# Swapping residues in a nanobody against a Nocardia hydrolase

The target is an alpha/beta fold hydrolase from Nocardia jiangxiensis, possibly a single domain of it, and the binder is a 118-residue nanobody (VHH). All structures and binding effects here are model predictions, so experiments could show something different.

Target sequence: MRFVLVHGGFHGAWCWGRTISELRQLGHDAIAIDLPGHGDRRDQRSTLSDRRDAIVEAVEPGDVLVGHSSGGYDITVAADVIPELLRHLVYLAASLPLEGRTLLEATGGALRVKRAMDRSRT

Starting design: QVQLVQSGGGLVQAGGSLRLSCAASVRDYTVPLMGWYRQAPGKQRELVADITRGGSTNYADSGKGRFTISRDNAKNTVYLQMNRLKPEDTAVYYCHALVYRDRPKKAWGQGTQVTVSS

Co-folded model of the target and the binder:
């Protein structure tokens, strides 16, 4: 599986380095992004639509979106745009750095994005 | 190939209404998001509203309560109903779409002038 890792407030893509390395050792792929207003994009405007679009532009078919803390809101809004491209949404409240195996276990419990989004619309 | 063709716009007195339309001419693409941006002279382009294929809407504060976005998925057409127009709504309005075949990409319409006289 390929994971798109979305940081929370006061964080950036830099917070995922160990998680990415461990996921790759377990035979998966991962990328981490900086949301607008954070990390390497700290000078960019950071509206909800700006953050949503940054996530959507990073997605490839079959991706798992992972949101840490406030990043969970951003992945939810992004998933509403392209639910058919996403495999799972994973919401993390745990402290970082996170072990890759722990993330895989959390992913194994996640609902398929299409079913989860359908429930939120009823 | 993706082409967004806008219609509507023009001159209207304050308090009036306009309806903008934008049709996406796409082959082998899905269109998960459509919407409208506007740009007034000397200002940055800003979101007005957008709508997902599933019907979820997002409105900027400036038009909230006065503007209504809708779409016809069968025609890949998005509409913006603008009511109670103010001189501050004067801008070039751009249709926007996110289109998808192998990866998501953005597409823009040609722009249409909306002018609201006092």
């Amino acid at each position: 599986m390929r994971f798109v890792l979305v940081h929370g407030g006061f964080h950036g893509a830099w917070c995922w380095g160990r998680t990415i390395s461990e996921l790759r050792q377990l035979g998966h792929d991962a990328i981490a992004i900086d949301l607008p207003g954070h990390g390497d994009r700290r000078d960019q405007r950071s509206t909800l639509s700006d953050r949503r679009d940054a996530i959507v532009e990073a997605v490839e078919p079959g991706d798992v979106l992972v949101g840490h803390s406030s990043g969970g809101y951003d992945i939810t809004v992004a998933a509403d745009v392209i639910p058919e491209l996403l495999r799972h949404l994973v919401y993390l409240a745990a402290s970082l750095p996170l072990e890759g195996r722990t993330l895989l276990e959390a992913t194994g419990g996640a609902l398929r994005v299409k079913r989860a989004m359908d429930r939120s619309r009823t | 190939q993706v082409q967004l063709v806008q219609s509507g716009g023009g001159l209207v007195q304050a308090g009036g209404s306009l309806r903008l339309s934008c049709a996406a001419s796409v082959r082998d693409y899905t269109v998960p998001l459509m919407g409208w941006y506007r740009q007034a002279p000397g200002k940055q382009r800003e979101l007005v509203a957008d709508i997902t294929r599933g019907g979820s809407t997002n409105y900027a504060d400036s038009g909230k309560g006065r503007f209504t976005i809708s779409r016809d998925n069968a025609k890949n057409t998005v509409y913006l109903q603008m009511n109670r127009l103010k001189p501050e709504d004067t801008a070039v309005y751009y249709c926007h779409a996110l289109v998808y075949r192998d990866r998501p990409k953005k597409a823009w319409g040609q722009g249409t002038q909306v002018t609201v006289s006092s």

Numbering runs sequentially along each chain, without an antibody scheme. The starting design sits against a largely helical face of the target. In CDR1, Pro32 rests on target Val81 and Ile82. In CDR2, Asp50 forms a salt bridge with target Arg52, Thr52 touches Val81, and Ser56 and Asn58 hydrogen-bond to Asp80 and Ser49, respectively. In CDR3, Leu98 meets target Val56, Tyr100 lies against Pro61 and Leu85, and Lys106 pairs with Glu57.

Each round modifies the parent sequence, meaning the best design so far, and is compared with it.

## Round 1: S56T/N58E/Y100F

S56T/N58E/Y100F is worth a look, because it is predicted to impair binding. In the parent sequence, Ser56 and Asn58 hydrogen-bond to target Asp80 and Ser49, and Tyr100 covers Pro61 and Leu85. The swaps add a methyl group, introduce a negative charge and remove a hydroxyl. The variant cannot be placed reliably, and no single swap can be blamed.

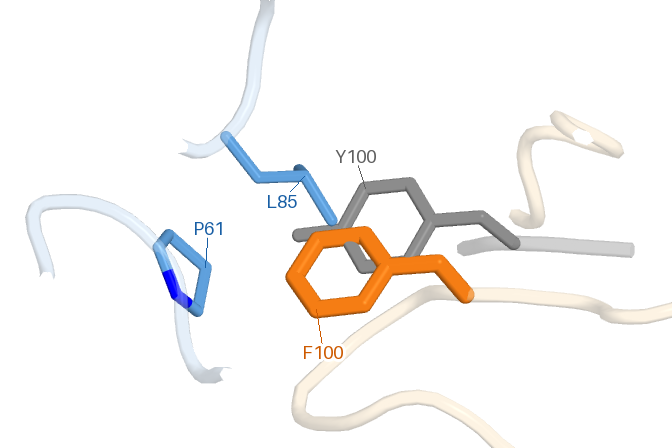
Y100F near target Pro61 and Leu85, with the old side chain gray, the new one orange and target residues blue. In every panel, a dashed line is a polar contact in that particular model; the discussion ignores those that don't recur across predictions.

## Round 2: P32I

Within the binder, the P32I change decreases predicted affinity. Pro32 lies against target Val81 and Ile82, whereas the isoleucine variant has no dependable binding position. Both residues are nonpolar, so proline's compact shape or its restraint on the CDR1 backbone may be what matters.

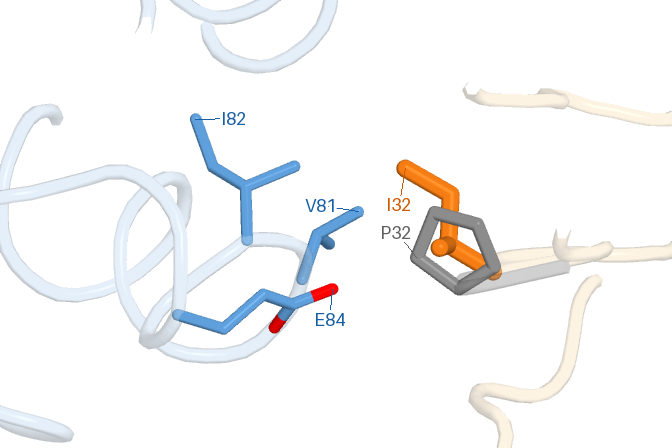
P32I with target Val81, Ile82 and Glu84.

## Round 3: T52Y

T52Y seems to hurt binding in the model. The binder's small Thr52 touches target Val81, and with tyrosine there the placement becomes uncertain. An aromatic ring may need more room than this part of CDR2 has.

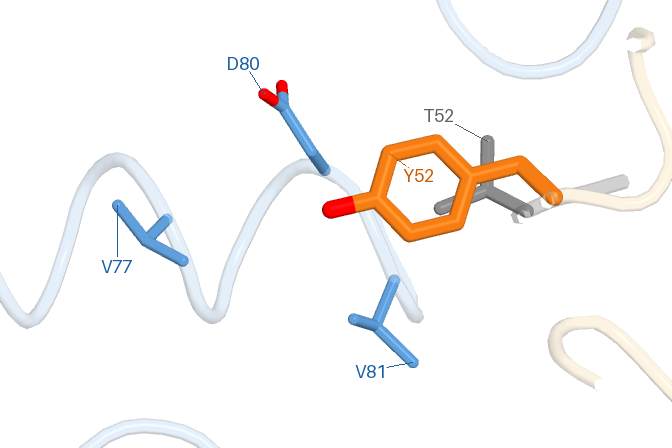
T52Y beside target Val77, Asp80 and Val81.

## Round 4: D50Y

Relative to the parent sequence, D50Y makes the predicted interaction weaker. It replaces the carboxylate that pairs with target Arg52 with a bulky neutral ring, and no convincing complex emerges. Lost charge and added size could both contribute. The starting design remains the parent sequence.

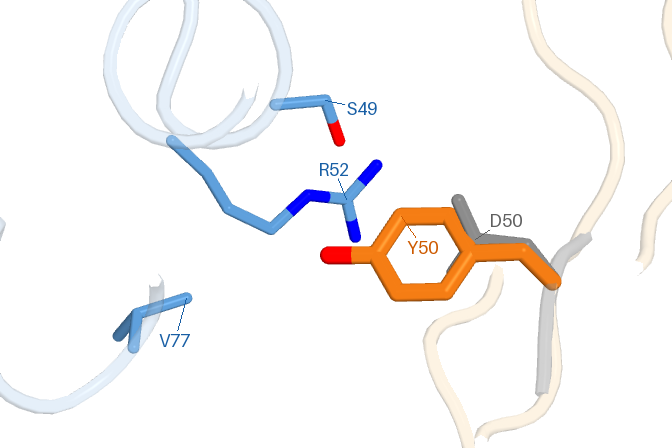
D50Y laid onto the earlier design's pose, with target Ser49, Arg52 and Val77.

## Round 5: K106Y

K106Y merits a look, because it is predicted to improve binding greatly. Lys106 in CDR3 gives up its salt bridge to target Glu57, while the tyrosine hydrogen-bonds to Asp53 and lies against Asp53 and Val56. A ring with a polar tip plausibly suits this mixed stretch of helix.

The binder also shifts. Leu33 reaches target Arg52, and Tyr100 leaves Pro61 to touch and hydrogen-bond to Glu84. Thr52 loses target Val81, and Ser56 loses Asp80. The gain may owe something to this whole rearrangement. K106Y is carried forward.

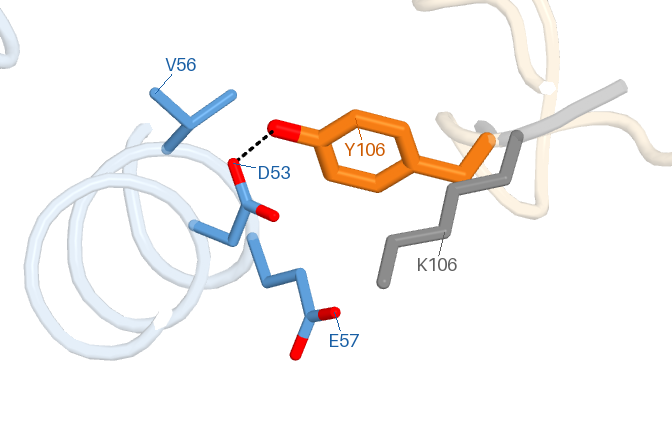
K106Y with target Asp53, Val56 and Glu57.

## Round 6: Y100R

The Y100R change sharply decreases the binder's computed affinity. Tyr100 rests against target Glu84 and Leu85 and hydrogen-bonds to Glu84. Arginine could in principle pair with that acid, yet it finds no lasting partner.

As the binder moves, Pro104 gains target Val56 and Leu85, but Arg103 loses its salt bridge to Glu60, and Lys105 its hydrogen bonds to the backbone of Glu57 and Val59. The ring appears to support the seating of CDR3.

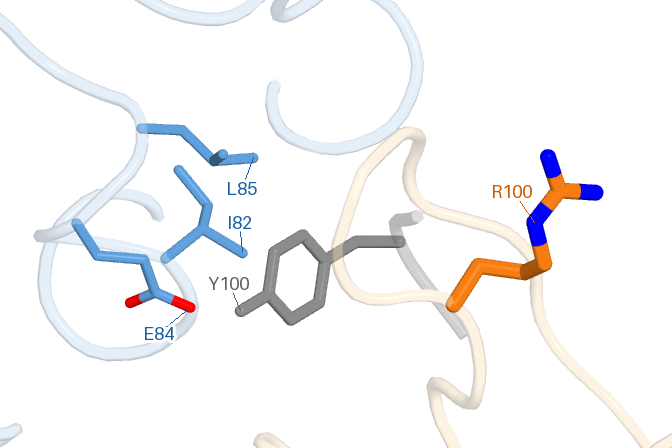
Y100R near target Ile82, Glu84 and Leu85.

## Round 7: L98F/R103V/Y106K

L98F/R103V/Y106K seems to help predicted binding. Leu98 touches target Val56 and Ile82, whereas the broader Phe98 spreads across Asp53, Val56 and Glu57. Val103 gives up arginine's salt bridge to target Glu60 and only grazes Val59. The restored Lys106 lies along target Asp53 and Glu57 and forms salt bridges with both.

The binder shifts again: Ser56 regains target Asp80, Tyr100 reaches Ile82 and Pro104 meets Val56. Arg53 loses its salt bridge to target Glu84, and Asn58 and Lys105 lose hydrogen bonds to Ser49 and the Glu57 backbone.

Phe98 may take over the covering role of Tyr106, leaving lysine to serve the acids, but the swaps are not tested separately. All three enter the parent sequence.

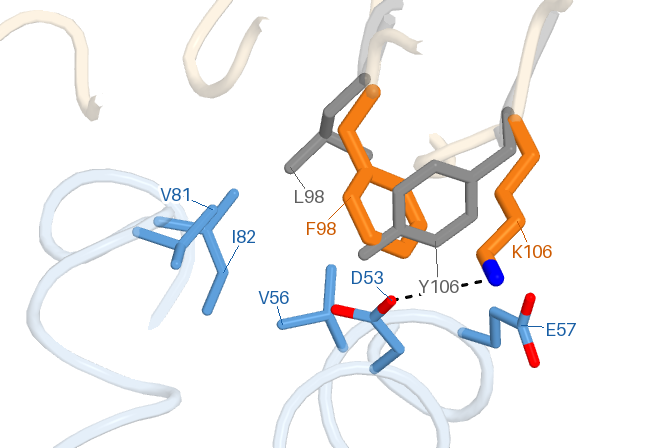
Y106K and L98F with target Asp53, Val56, Glu57, Val81 and Ile82.

## Round 8: P32E

Compared with the parent sequence, P32E makes the modelled interaction weaker. Glutamate keeps proline's contacts with target Val81 and Ile82 but brings a negative charge close to Glu84. Binder Arg53 regains Glu84, and Tyr100 trades target Ile82 for Pro61. Repulsion is a likely cost, though the isoleucine result suggests that losing proline is itself unfavorable.

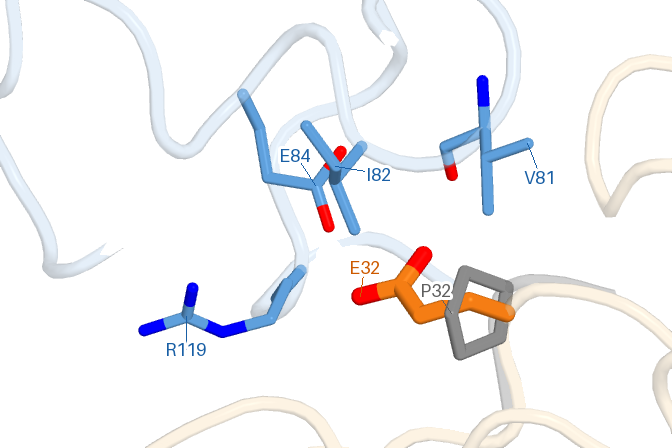
P32E, with the old binder laid onto the new pose, near target Val81, Ile82, Glu84 and Arg119.

## Round 9: L33Y

L33Y deserves a look, because it is predicted to impair binding severely. Leu33 in CDR1 sits against target Arg52, and the tyrosine variant has no reliable docking position. The longer, rigid side chain may crowd a space that leucine fits.

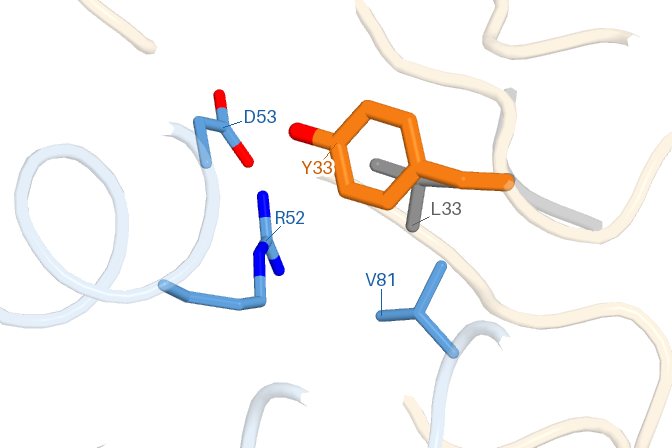
L33Y laid onto the earlier design's pose, with target Arg52, Asp53 and Val81.

## Round 10: N58L

Within the binder, the N58L change increases predicted affinity. By now Asn58 has lost its original hydrogen bond and only skims target Ser49 and Arg52. Leucine settles against Ser49, and binder Arg53 recovers its salt bridge to Glu84. A nonpolar side chain probably uses this spot better than an amide without a steady partner. N58L joins the parent sequence.

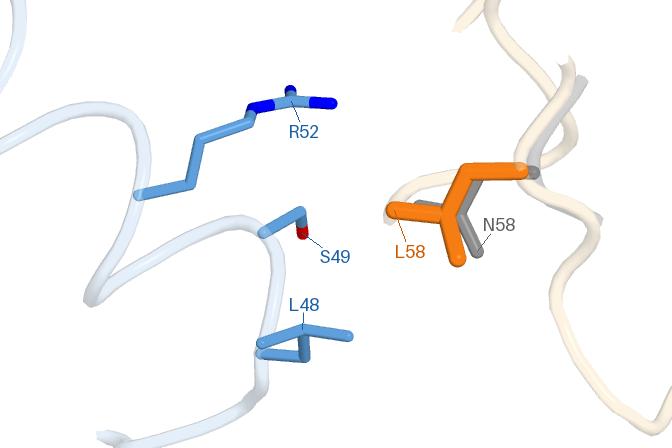
N58L beside target Leu48, Ser49 and Arg52.

## Round 11: R53N

R53N seems to hurt binding badly in the model. The short, neutral asparagine cannot replace the salt bridge from binder Arg53 to target Glu84 and holds no persistent contact. The binder shifts, with Pro32 losing target Val81 and Pro104 losing Val56 and Leu85, while Lys105 gains a hydrogen bond to the Val59 backbone. These wider losses may matter as much as the missing charge.

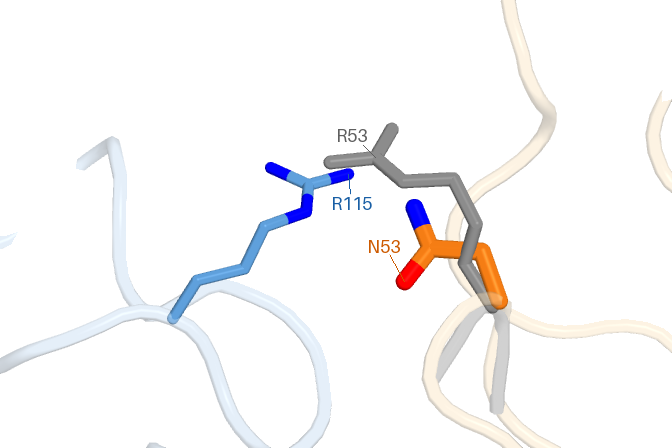
R53N, with the old binder laid onto the new pose, and target Arg115.

## Round 12: F98Y

Against the parent sequence, F98Y makes the predicted interaction weaker. Tyrosine keeps the ring's contacts with target Asp53, Val56 and Glu57 and adds a hydrogen bond to Glu57, but binder Lys106 no longer lies snugly against Asp53. The new bond may not repay that disturbance or the cost of stripping water from the hydroxyl.

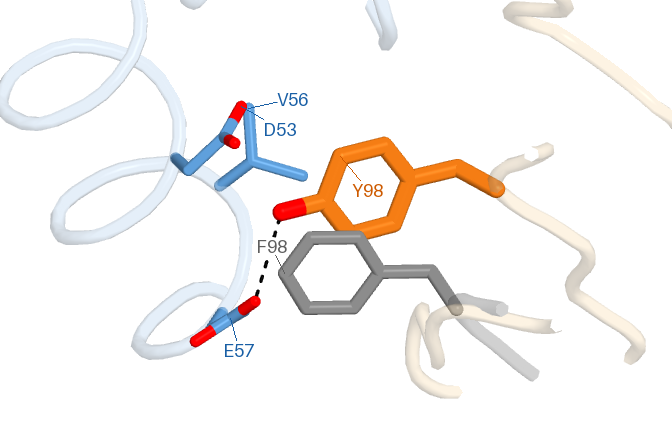
F98Y with target Asp53, Val56 and Glu57.

## Round 13: S56T

S56T is worth noting, because it barely moves predicted binding. Threonine keeps serine's hydrogen bond to target Asp80, so either small hydroxyl residue appears to serve. Binder Arg53 loses its salt bridge to Glu84 without evident cost, which suggests that this bridge alone does not explain round 11. Ser56 stays.

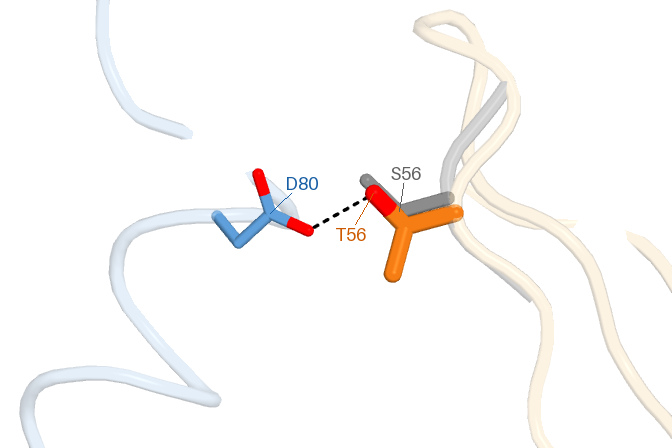
S56T next to target Asp80.

## Round 14: D50N

The D50N change greatly decreases the binder's expected affinity. Asparagine is nearly the size of aspartate but lacks the charge for a salt bridge with target Arg52, and the complex is no longer predicted with confidence. Taken with D50Y, this points to the negative charge as the requirement.

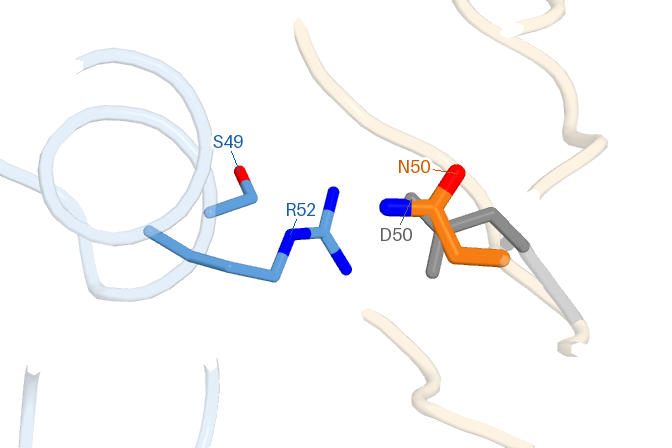
D50N laid onto the earlier design's pose, with target Ser49 and Arg52.

## Round 15: K105R

K105R seems not to matter for predicted binding. Neither lysine nor arginine at this CDR3 position keeps a regular contact with the target, and the charge is unchanged. The parent sequence retains Lys105.

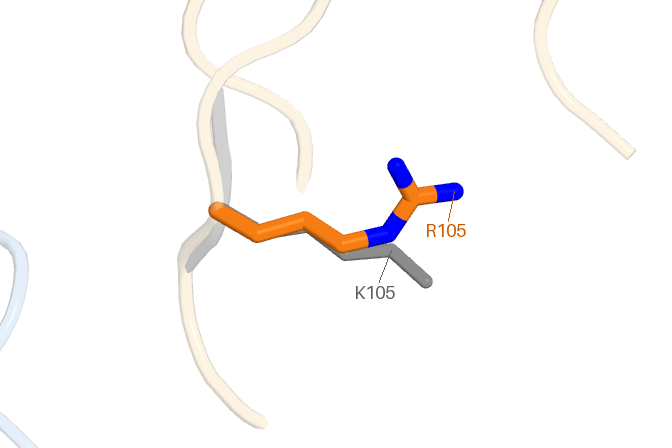
K105R, with no target residue close enough to be drawn.

## Round 16: S56T/Y100F/D102Y

Relative to the parent sequence, S56T/Y100F/D102Y makes the modelled interaction neither stronger nor weaker. Thr56 keeps the hydrogen bond to target Asp80. Phe100 loses tyrosine's hydrogen bond to target Glu84 but lies against Ile82, Glu84 and Leu85. Tyr102 rests on target Pro61, where Asp102 only brushes Pro61 and Leu85, and Val103 gains Glu60.

The ring at position 100 seems more important than its hydroxyl, although gains and losses could be cancelling. The result also makes N58E a suspect in round 1, with the caveat that the parent sequence differs. None of these swaps is kept.

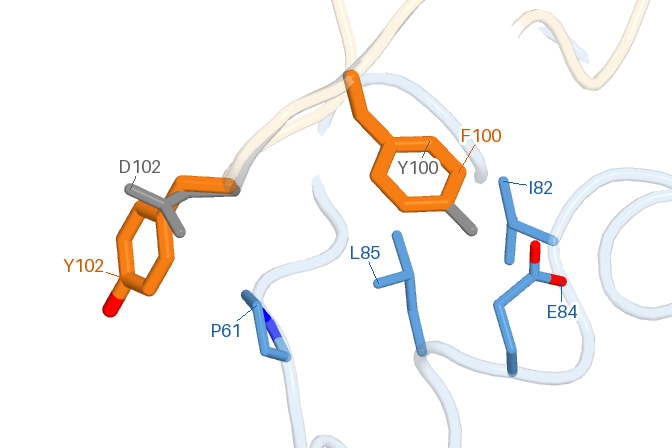
Y100F and D102Y with target Pro61, Ile82, Glu84 and Leu85.

## Round 17: L33Y/L58Y/F98Y

L33Y/L58Y/F98Y is worth a look, because it is predicted to impair binding heavily. In the parent sequence, Leu33 now touches target Val81, Leu58 meets Ser49, and Phe98 covers Asp53, Val56 and Glu57. With tyrosine at all three, no trustworthy placement remains. L33Y and F98Y are each unfavorable alone, so little can be concluded about L58Y.

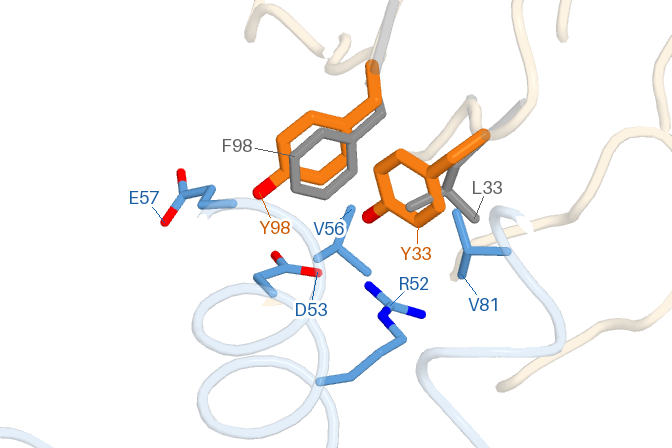
F98Y and L33Y laid onto the earlier design's pose, with target Arg52, Asp53, Val56, Glu57 and Val81.

## Round 18: D50K/F98E/P104K

Within the binder, the D50K/F98E/P104K change steeply decreases predicted affinity. Lysine replaces the acid paired with target Arg52, glutamate replaces the ring beside Asp53, Val56 and Glu57, and another lysine replaces the proline on Val56 and Leu85. The variant cannot be docked with confidence. Like charges meeting and lost nonpolar contact are plausible causes, but their shares cannot be separated.

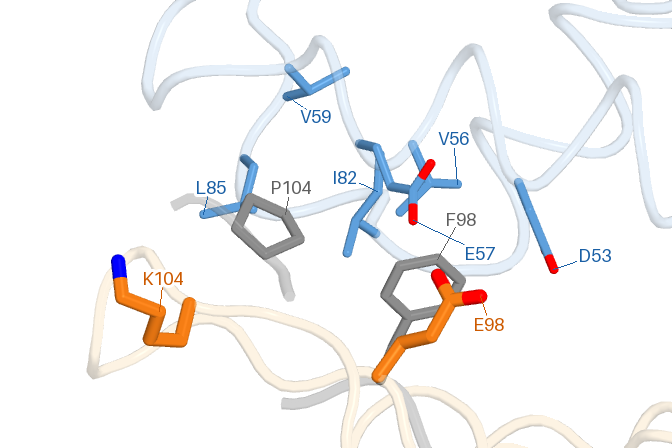
F98E and P104K laid onto the earlier design's pose, with target Asp53, Val56, Glu57, Val59, Ile82 and Leu85.

## The best design and what this target wants

The best design comes from round 10 and differs from the start by N58L/L98F/R103V, with position 106 back at lysine. It is predicted to bind far better than the starting design, through a confidently modelled interface.

Final design: QVQLVQSGGGLVQAGGSLRLSCAASVRDYTVPLMGWYRQAPGKQRELVADITRGGSTLYADSGKGRFTISRDNAKNTVYLQMNRLKPEDTAVYYCHAFVYRDVPKKAWGQGTQVTVSS

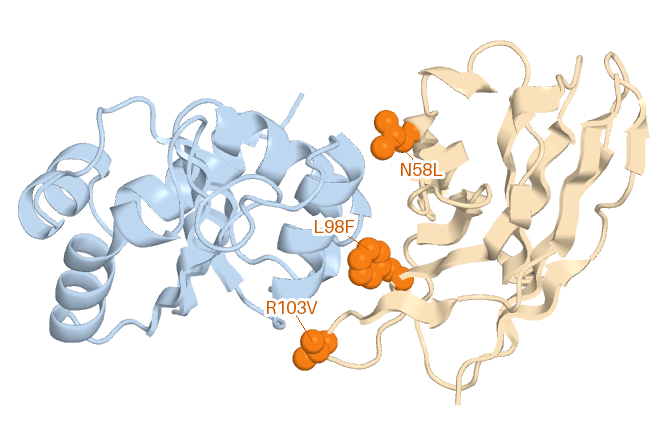
The whole final complex, with the target pale blue, the binder pale orange and side chains that differ from the start as orange spheres.

The predictions favor close-fitting cover for the target's Val56, Val81, Ile82 and Leu85. On the binder, Pro32, Leu33 and Thr52 gather around Val81, while Phe98 and Pro104 share Val56. Position 100 appears to need an aromatic ring against Ile82 and Leu85, and position 58 does better with leucine than asparagine beside Ser49.

Around that patch, they favor matched polar partners: an acid at binder position 50 for target Arg52, arginine at 53 near Glu84, and serine or threonine at 56 for Asp80. Target Asp53 is served by Lys106 when Phe98 is present, though tyrosine at 106 is preferred in the starting design. In the framework, Tyr37 hydrogen-bonds to target Asp53 and binder Arg45 makes a backbone hydrogen bond to target Arg45, but neither is tested.

The predictions argue against removing the charge of binder Asp50, shortening Arg53 to asparagine, replacing Pro32, putting tyrosine at 33, 52 or 98, or trading the ring at 100 for arginine. An added hydrogen bond or a nearby opposite charge appears to be no substitute for a side chain that fits.